The target is an HTH hxlR-type domain-containing protein from bacteria.

Target sequence: MHTFKGKEYPCCTSLTMGVIGGKWKTVIIYHLIEGPLRYSELRKQMPSVTERTLSLQLKTLESDGIIDRKVYTTKPPLKVEYMLTDLGKSLIPLINAIADWGRKADEV

Starting antibody Fv, numbered sequentially along each chain: VH: QVQLQQPGTDLVKPGASVKLSCKASGYTFTSLHMHWVKQRPGQGLEWIGNILPLSGSTNQNEKFKNKATLTVDKSSSTAYMHLSSLTSEDSAVYYCAILKHILRYWGQGTTLTVSS VL: DIVMTQSQKFMSTSVGDRVSVTCKASQNVYGQVAWYQQKPGQSPKALIYSASNRLSGVPDRFTGSGSGTDFTLTISDVQSEDLTEYFCEQTLSLPRTFGGGTKLEIK

Modelled complex:
């Protein structure tokens, strides 16, 4: 058994998929590579995802320590940004490999 | 075909301002951060900052926060860098570049000369 | 800011040789190092991302390696067109930062 953030996984690959698996988590990380984004910017980058789904994916990524949420203002309208943590940045090589494979597959 | 088109040269006087342009084509302009990089002989490459055309949001190198202002015109798919209070230290080649974790596509660069 | 150091500004080599350009980061960058080639009068050309991943169209003789703080670009079977300047870049954190460059020259 392998443990990450209080969750148990039967193998290392299943641990990784528990963290970044699914349709949207890797896409969110990919968009955050170049710097922080606001919720509205992520929504516009990912127009096929519902607000409910995006919010749940962000919450899970935050809970797993992959992204941080930062509030910049104390007055409405609040400026809130999402960014990769140091742990989240360690996933960038994997995310890039996923994107590169997809790019090559599109050309076939 | 991704292309970033920059004017080749610009000659300006000390104390003036200049607005350098980078016209993008061959990809969705609003979806990728546009990066700006300065190159002087002897000082190598310096990252100035980036801008997301979708929102106009910027990330800037603190070294350049009082020198460079980044903007975009979404309708023309053009990024701009405004350089103020020019001195001889601002004489350099300025590049625009894109793509995520590696700058894969570069403009040809604008050679800025600040001379009396 | 993360400092990227290329300790050798110039290196001499010959066509057909094997040469290694080094780059040291001031802290762990988790392999987030890119390598660029720049010929005189041209913009930088991207070669390697994430320390070891060669971009499509880049010849197999270019190999990236390293981890932690120490990174290397190796050129096997050096060609005359390879005798130019190489830069590393850390891509982990903003501001993005570049090494000072290493020029390969004919011996």

Every structure and every effect on binding described here is a computer prediction, not a measurement.

## Light 30, 92 and 94

The first variant is light Tyr30His + Leu92Pro + Leu94Tyr. Tyr30 rests on target Ser90 and Leu92 on target Lys89, while Leu94 grazes target Glu34 and Gly35. Predicted affinity is far lower than for the parent, here the starting design. No reliable complex emerges. Proline may distort the loop, though any of the edits could be responsible.

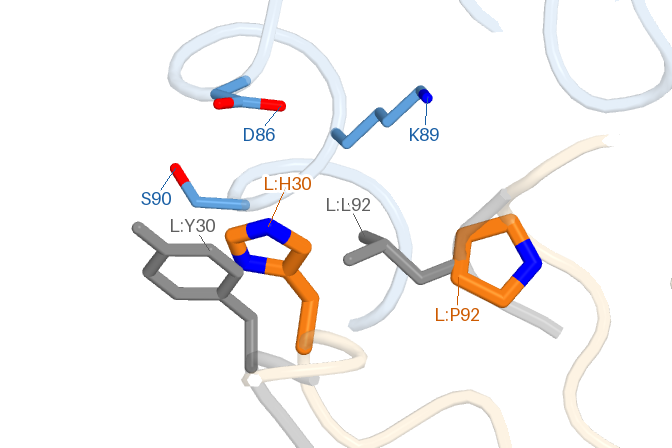
Light Tyr30His + Leu92Pro near target Lys89 and Ser90, with old side chains gray, new ones orange and target residues blue. Only one of the repeated predictions is pictured each time, with dashes for its possible hydrogen bonds; a bond that most other predictions lack is treated as absent in the text.

## Light 32

Light Gln32Phe replaces a residue lying against target Ile92 and Pro93. This sends predicted affinity much lower, and the binder's placement becomes uncertain. Despite the hydrophobic neighbors, a rigid ring probably fits worse than flexible, polar glutamine.

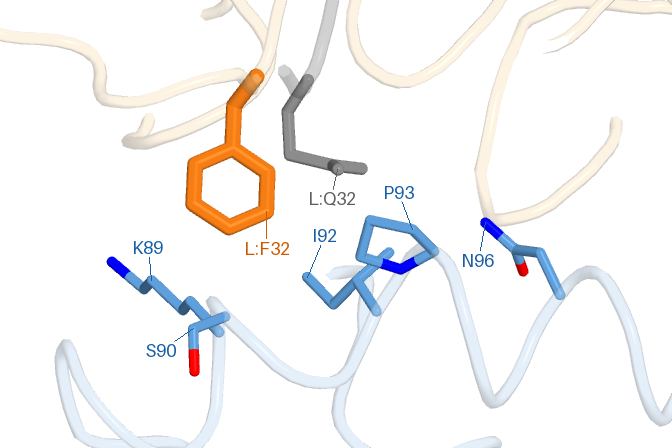
Light Gln32Phe near target Ile92, Pro93 and Asn96.

## Heavy 54, light 92 and 94

Next comes heavy Leu54Glu + light Leu92Phe + light Leu94His. Heavy Leu54 contacts target Glu41, Lys44 and Gln45; the light leucines meet target Lys89 and, faintly, Glu34 and Gly35. Predicted affinity is far lower, without a dependable structure. Repulsion between the new glutamate and target Glu41 is one possible cause.

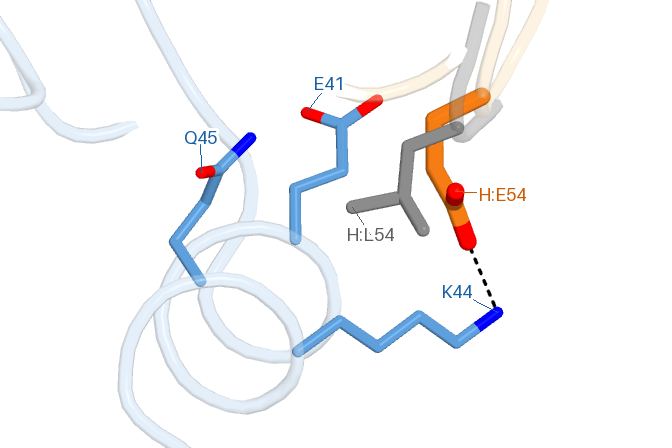
Heavy Leu54Glu near target Glu41, Lys44 and Gln45.

## Heavy 102, light 30

In heavy Ile102Tyr + light Tyr30Leu, the old isoleucine has no consistent target contact and the old tyrosine touches target Ser90. Predicted affinity is higher, and this variant becomes the parent. Light Leu30 still meets Ser90, heavy Tyr102 finds no steady partner, and heavy Lys100 loses its backbone hydrogen bond to target Glu34. These contacts don't explain the gain.

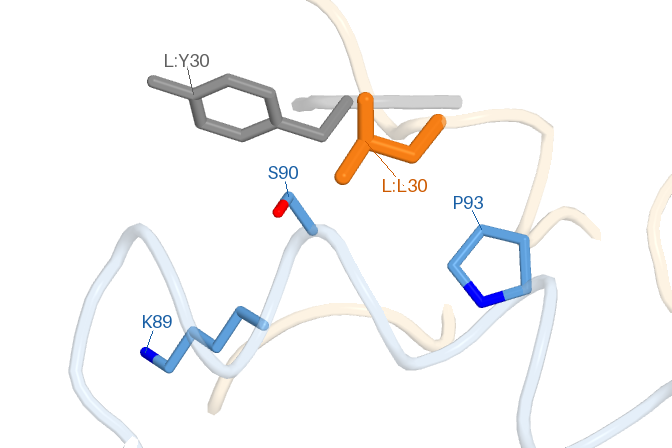
Light Tyr30Leu near target Lys89, Ser90 and Pro93.

## Heavy 55, light 49

Heavy Ser55Phe + light Tyr49Ile replaces two hydrogen-bonding residues, partners of target Glu41 and Asp100 respectively. The result is lower predicted affinity. Phe55 leans on target Ser40 and Glu41, while Ile49 only brushes target Asp100 and Arg103. Light Asn53 picks up Asp100 and light Arg96 pairs with target Glu34, which loses its bond to heavy His33. Removing two hydroxyls beside acidic residues plausibly outweighs the gains.

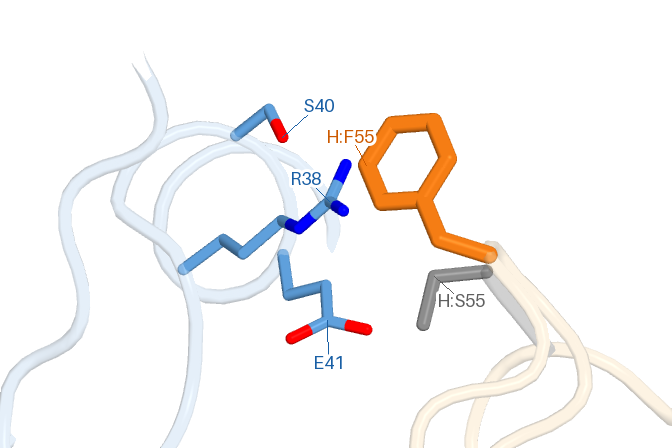
Heavy Ser55Phe near target Arg38, Ser40 and Glu41.

## Heavy 55 and 99, light 50

This variant is heavy Ser55His + heavy Leu99Phe + light Ser50Gly. Ser55 hydrogen-bonds to target Glu41; Leu99 and Ser50 skim target Glu34 and Asn96, respectively. Predicted affinity is much lower, and no convincing complex forms. The two new rings may crowd the interface.

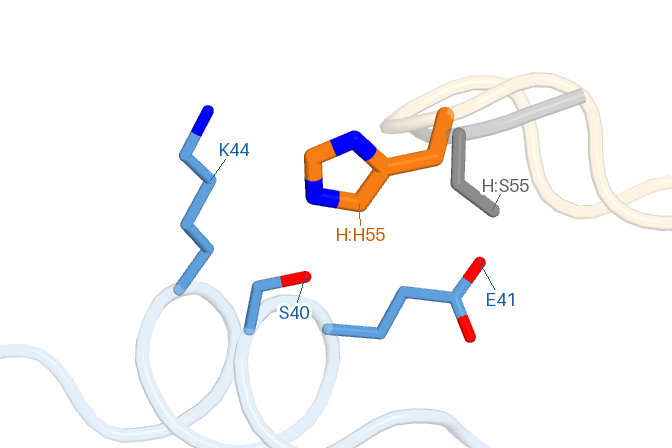
Heavy Ser55His near target Ser40, Glu41 and Lys44.

## Heavy 54, light 92

Heavy Leu54Phe + light Leu92Val changes one leucine resting on target Lys44 and Gln45 and another just reaching target Lys89 and Ile92. Predicted affinity is about the same, so the parent stays. Phe54 lies against target Glu41 and Lys44, and Val92 grazes Lys89. Both sites seem to tolerate some hydrophobic variation.

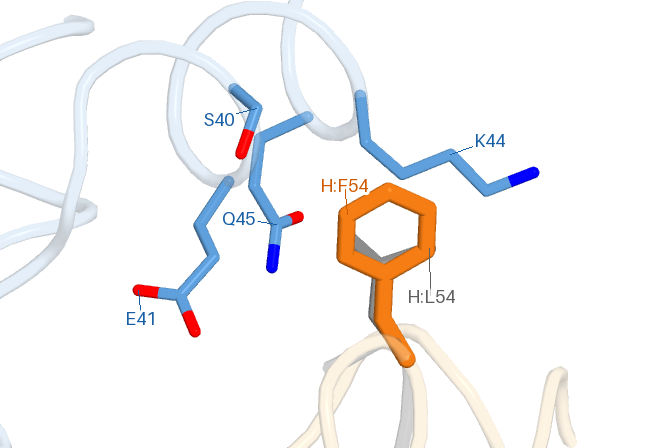
Heavy Leu54Phe near target Glu41, Lys44 and Gln45.

## Heavy 31 and 100, light 94

Here the edits are heavy Ser31Tyr + heavy Lys100Arg + light Leu94Asn. Ser31's backbone bonds to target Gln45. Lys100 lies against target Tyr30 and forms a salt bridge with target Glu34, which Leu94 brushes along with Gly35. Predicted affinity ends up far lower, with no trustworthy structure. Arginine keeps the charge, but its broader tip might not fit; the other edits are also suspects.

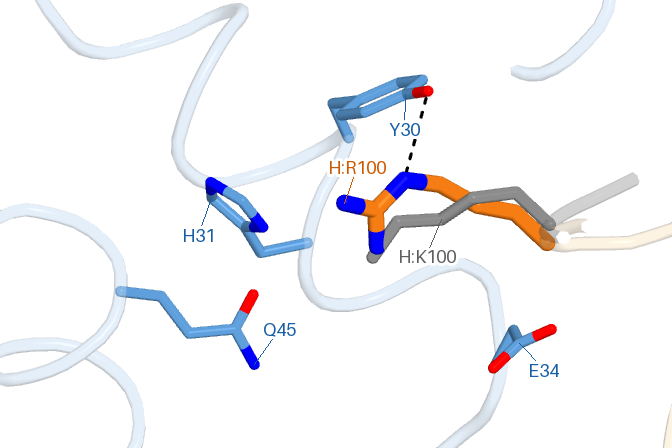
Heavy Lys100Arg near target Tyr30, His31 and Glu34.

## Heavy 99

Heavy Leu99Lys puts a positive charge where leucine only skims target Glu34. Predicted affinity is essentially unchanged, and the edit is dropped. Lys99 and light Arg96 both gain salt bridges to Glu34, but heavy His33 loses its bond there and heavy Lys100 its packing against target Tyr30 and Glu34. This well-attended glutamate apparently just trades contacts.

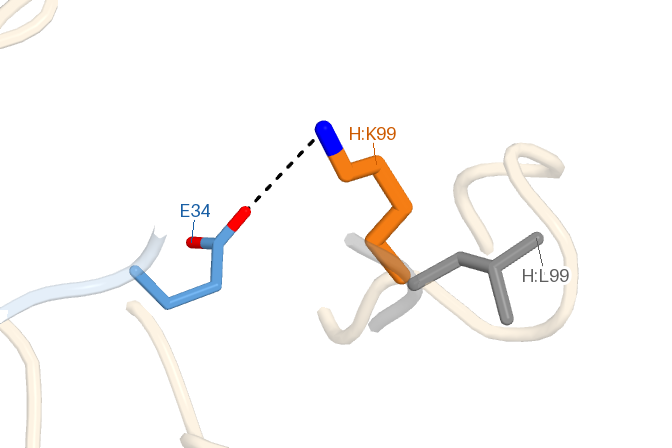
Heavy Leu99Lys near target Glu34.

## Heavy 54, 55 and 59

Heavy Leu54Val + Ser55Gly + Asn59Leu alters residues that touch target Lys44 and Gln45, hydrogen-bond to target Glu41, and bond to target Glu34's backbone, respectively. Predicted affinity comes out higher, making this the new parent.

Val54 sits against Glu41 and Lys44, while Gly55 and Leu59 make only glancing contact. Heavy Leu52 gains target Leu37 and Gln45, and heavy Ser57's backbone bonds to Glu41, though heavy His101 loses its bond to target Asn96. Smaller residues may let the loop settle closer, but no edit can be credited alone.

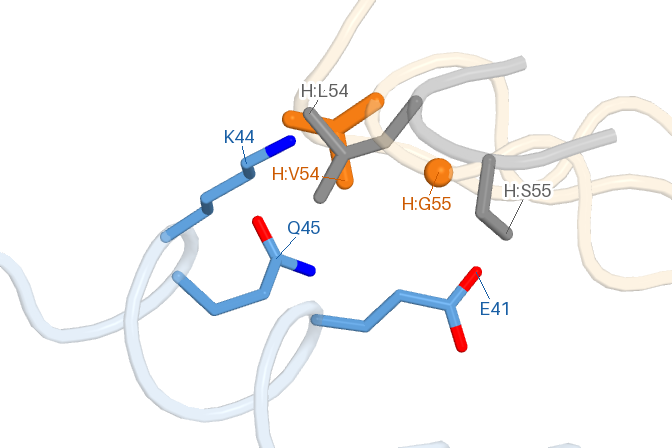
Heavy Leu54Val + Ser55Gly near target Glu41, Lys44 and Gln45.

## Heavy 52 and 55

In heavy Leu52Tyr + Gly55Asp, the old leucine nestles against target Leu37, Glu41 and Gln45, and the glycine just reaches Glu41. The variant has far lower predicted affinity and no clear binding position. Added bulk and a negative charge beside Glu41 are both plausible causes.

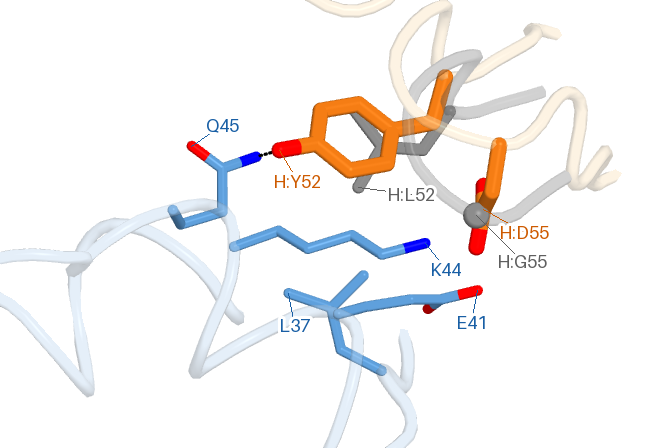
Heavy Leu52Tyr + Gly55Asp near target Leu37, Glu41 and Gln45.

## Light 30 and 92

Light Leu30Ser + Leu92Arg replaces leucines covering target Ser90 and Pro93, and target Ile92, respectively. Predicted affinity is much lower, and the complex cannot be modelled reliably. Polar replacements probably suit this largely hydrophobic patch poorly, and arginine could repel nearby target Lys89.

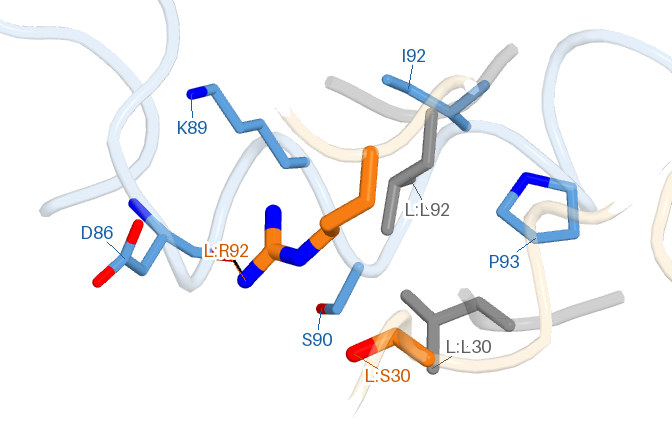
Light Leu92Arg + Leu30Ser near target Lys89, Ser90, Ile92 and Pro93.

## Heavy 50 and 99, light 32

Next is heavy Asn50Thr + heavy Leu99Val + light Gln32Val. Asn50 bonds to the backbone of target Glu34, which Leu99 grazes. Gln32 touches target Ile92 and Pro93 and now bonds to target Asn96. Far lower predicted affinity follows, with no dependable structure. The shorter replacements may be unable to preserve either hydrogen bond.

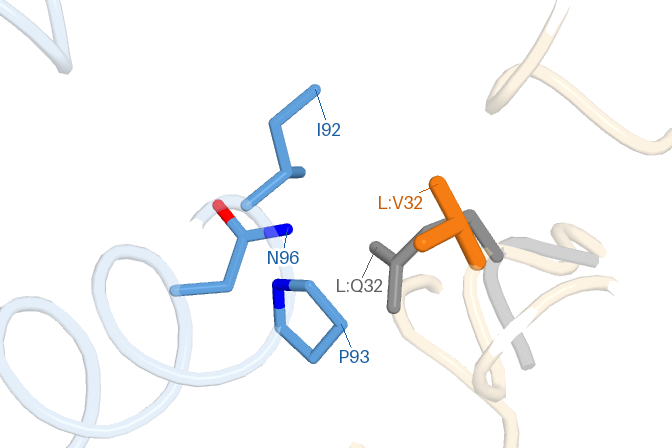
Light Gln32Val near target Ile92, Pro93 and Asn96.

## Heavy 103

Heavy Leu103Ile moves a side-chain branch in a residue with no consistent target contact. Predicted affinity is higher, and the edit joins the parent. Ile103 also stays clear of the target, but heavy Lys100 gains a bond to target Tyr30's backbone. Heavy His101 bonds to target Asn96's backbone and settles against target Asp100, where light Tyr49 loses its packing. The edit likely acts indirectly, by shaping CDR-H3.

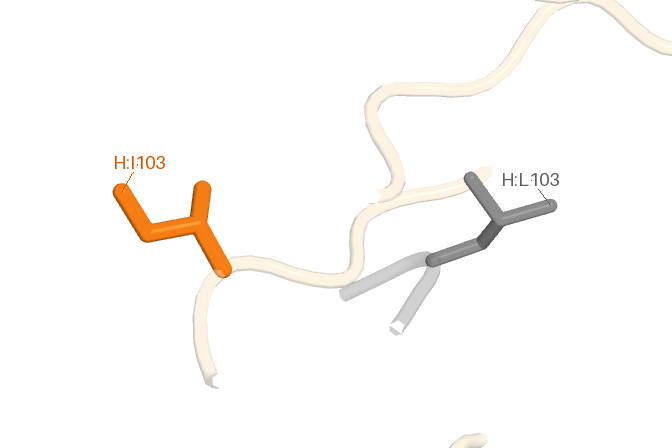
Heavy Leu103Ile, with the old binder laid onto the new pose and no target residue close enough to draw.

## Heavy 33, 54 and 57

The edits are heavy His33Tyr + Val54Leu + Ser57Ala. His33 rests on target Glu34, Val54 meets target Glu41 and Lys44, and Ser57 bonds to Glu41 through both side chain and backbone. Predicted affinity is far lower. Tyr33 keeps Glu34 and Leu54 shifts to Lys44 and target Gln45, but Ala57 only brushes target Pro36 and Glu41. Heavy Gly56 loses its Glu41 bond, and heavy Leu52 leaves target Leu37 and Glu41. The loop's loosened hold on Glu41 probably matters most.

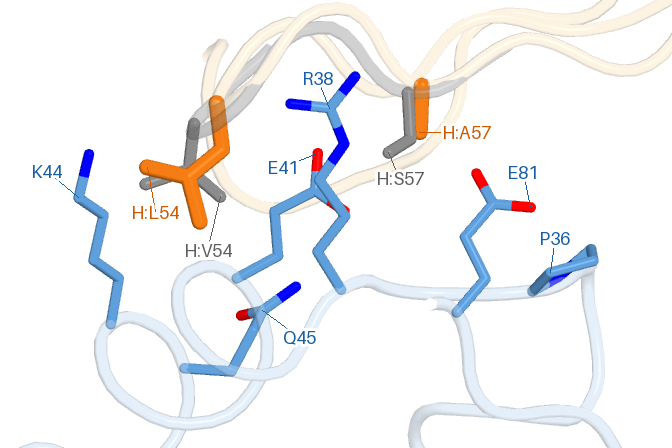
Heavy Val54Leu + Ser57Ala near target Pro36, Glu41, Lys44 and Gln45.

## Heavy 52 and 57, light 49

Consider heavy Leu52Met + heavy Ser57Leu + light Tyr49Gly. Leu52 contacts target Leu37 and Glu41, Ser57 bonds to Glu41, and Tyr49 now bonds to target Arg103. Predicted affinity is much lower. Met52 keeps the same partners, Leu57 spreads over target Pro36, Leu37, Arg38 and Glu81, and Gly49 loses contact. New packing and bonds elsewhere seemingly cannot replace the lost bonds to Glu41 and Arg103.

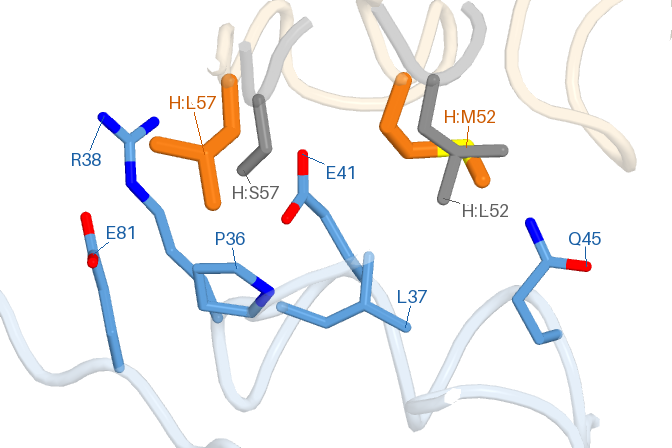
Heavy Ser57Leu + Leu52Met near target Pro36, Leu37, Arg38 and Glu41.

## Heavy 54 and 55

Heavy Val54Trp + Gly55Asn enlarges a valine lying against target Glu41 and Lys44 and a glycine skimming Glu41. Predicted affinity falls far lower, leaving the binder's position unresolved. Phenylalanine was tolerated at 54 earlier, so the trouble may be tryptophan's greater size, the lost glycine, or both.

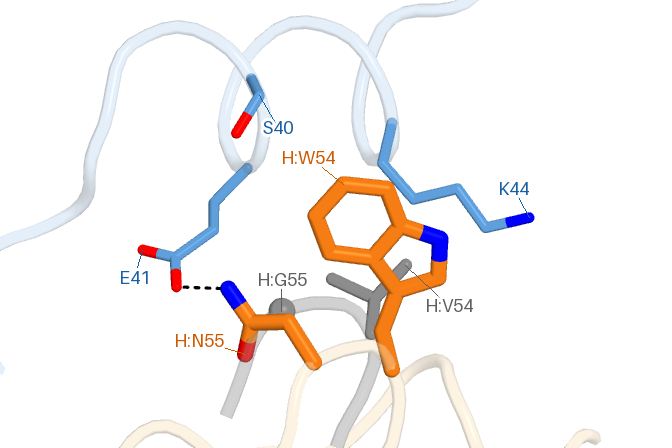
Heavy Val54Trp + Gly55Asn near target Ser40, Glu41 and Lys44.

## Heavy 101, light 49 and 92

This variant is heavy His101Lys + light Tyr49His + light Leu92Thr. His101 touches and hydrogen-bonds to target Asn96 and Asp100, Tyr49 bonds to target Arg103, and Leu92 rests on target Ile92. Predicted affinity is far lower. Lys101 lies against Arg103, His49 loses contact, and Thr92 only grazes target Lys89 and Ile92. Heavy Tyr102 takes over Asn96 and Asp100, while heavy Lys100 pulls away from target Tyr30. CDR-H3 appears to shift into a poorer fit.

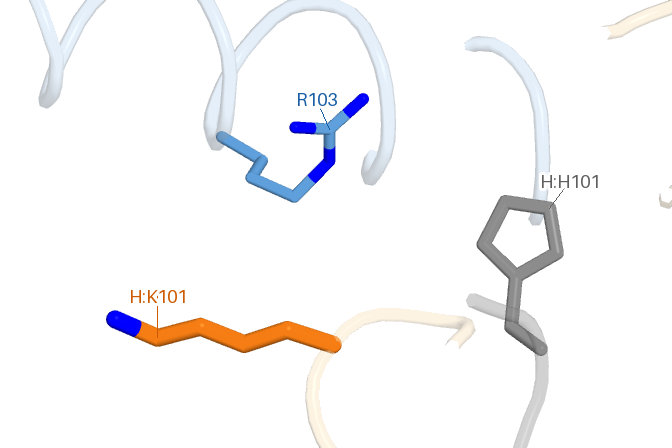
Heavy His101Lys near target Arg103, with the old binder laid onto the new pose.

## What the predictions favor

The best design is the Leu103Ile variant, with a confidently modelled interface and far higher predicted affinity than the start. It carries heavy Leu54Val + Ser55Gly + Asn59Leu + Ile102Tyr + Leu103Ile and light Tyr30Leu.

Its sequence: VH: QVQLQQPGTDLVKPGASVKLSCKASGYTFTSLHMHWVKQRPGQGLEWIGNILPVGGSTLQNEKFKNKATLTVDKSSSTAYMHLSSLTSEDSAVYYCAILKHYIRYWGQGTTLTVSS VL: DIVMTQSQKFMSTSVGDRVSVTCKASQNVLGQVAWYQQKPGQSPKALIYSASNRLSGVPDRFTGSGSGTDFTLTISDVQSEDLTEYFCEQTLSLPRTFGGGTKLEIK

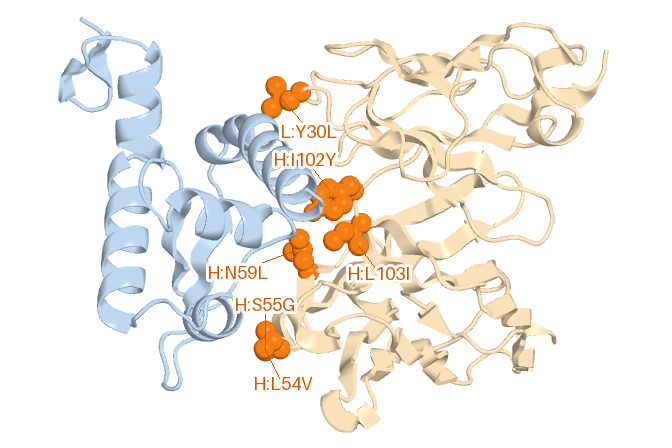
The final complex, with the target pale blue, the binder pale orange and side chains that differ from the start as orange spheres.

The predictions favor hydrogen-bond donors around two target glutamates. Glu34 takes a salt bridge from heavy Lys100 and bonds from heavy His35 and Asn50; another lysine brings no net gain. Glu41 suits a compact loop, with heavy Ser57's hydroxyl and the backbones of heavy Gly56 and Ser57 as donors, flanked by hydrophobic heavy Leu52 and Val54.

On the target's Ser90, Ile92 and Pro93, the predictions favor leucines at light 30 and 92. Further along, target Asn96, Asp100 and Arg103 suit polar partners: light Gln32, heavy His101 and light Tyr49, with heavy Tyr102 against Arg103. Behind them, isoleucine at heavy 103 helps without touching the target.

Avoid phenylalanine at light 32. More tentatively, since these edits came in combinations, avoid acids near target Glu41, anything larger than serine at heavy 55, polar residues at light 30 and 92, and removing the hydroxyl of heavy Ser57 or light Tyr49.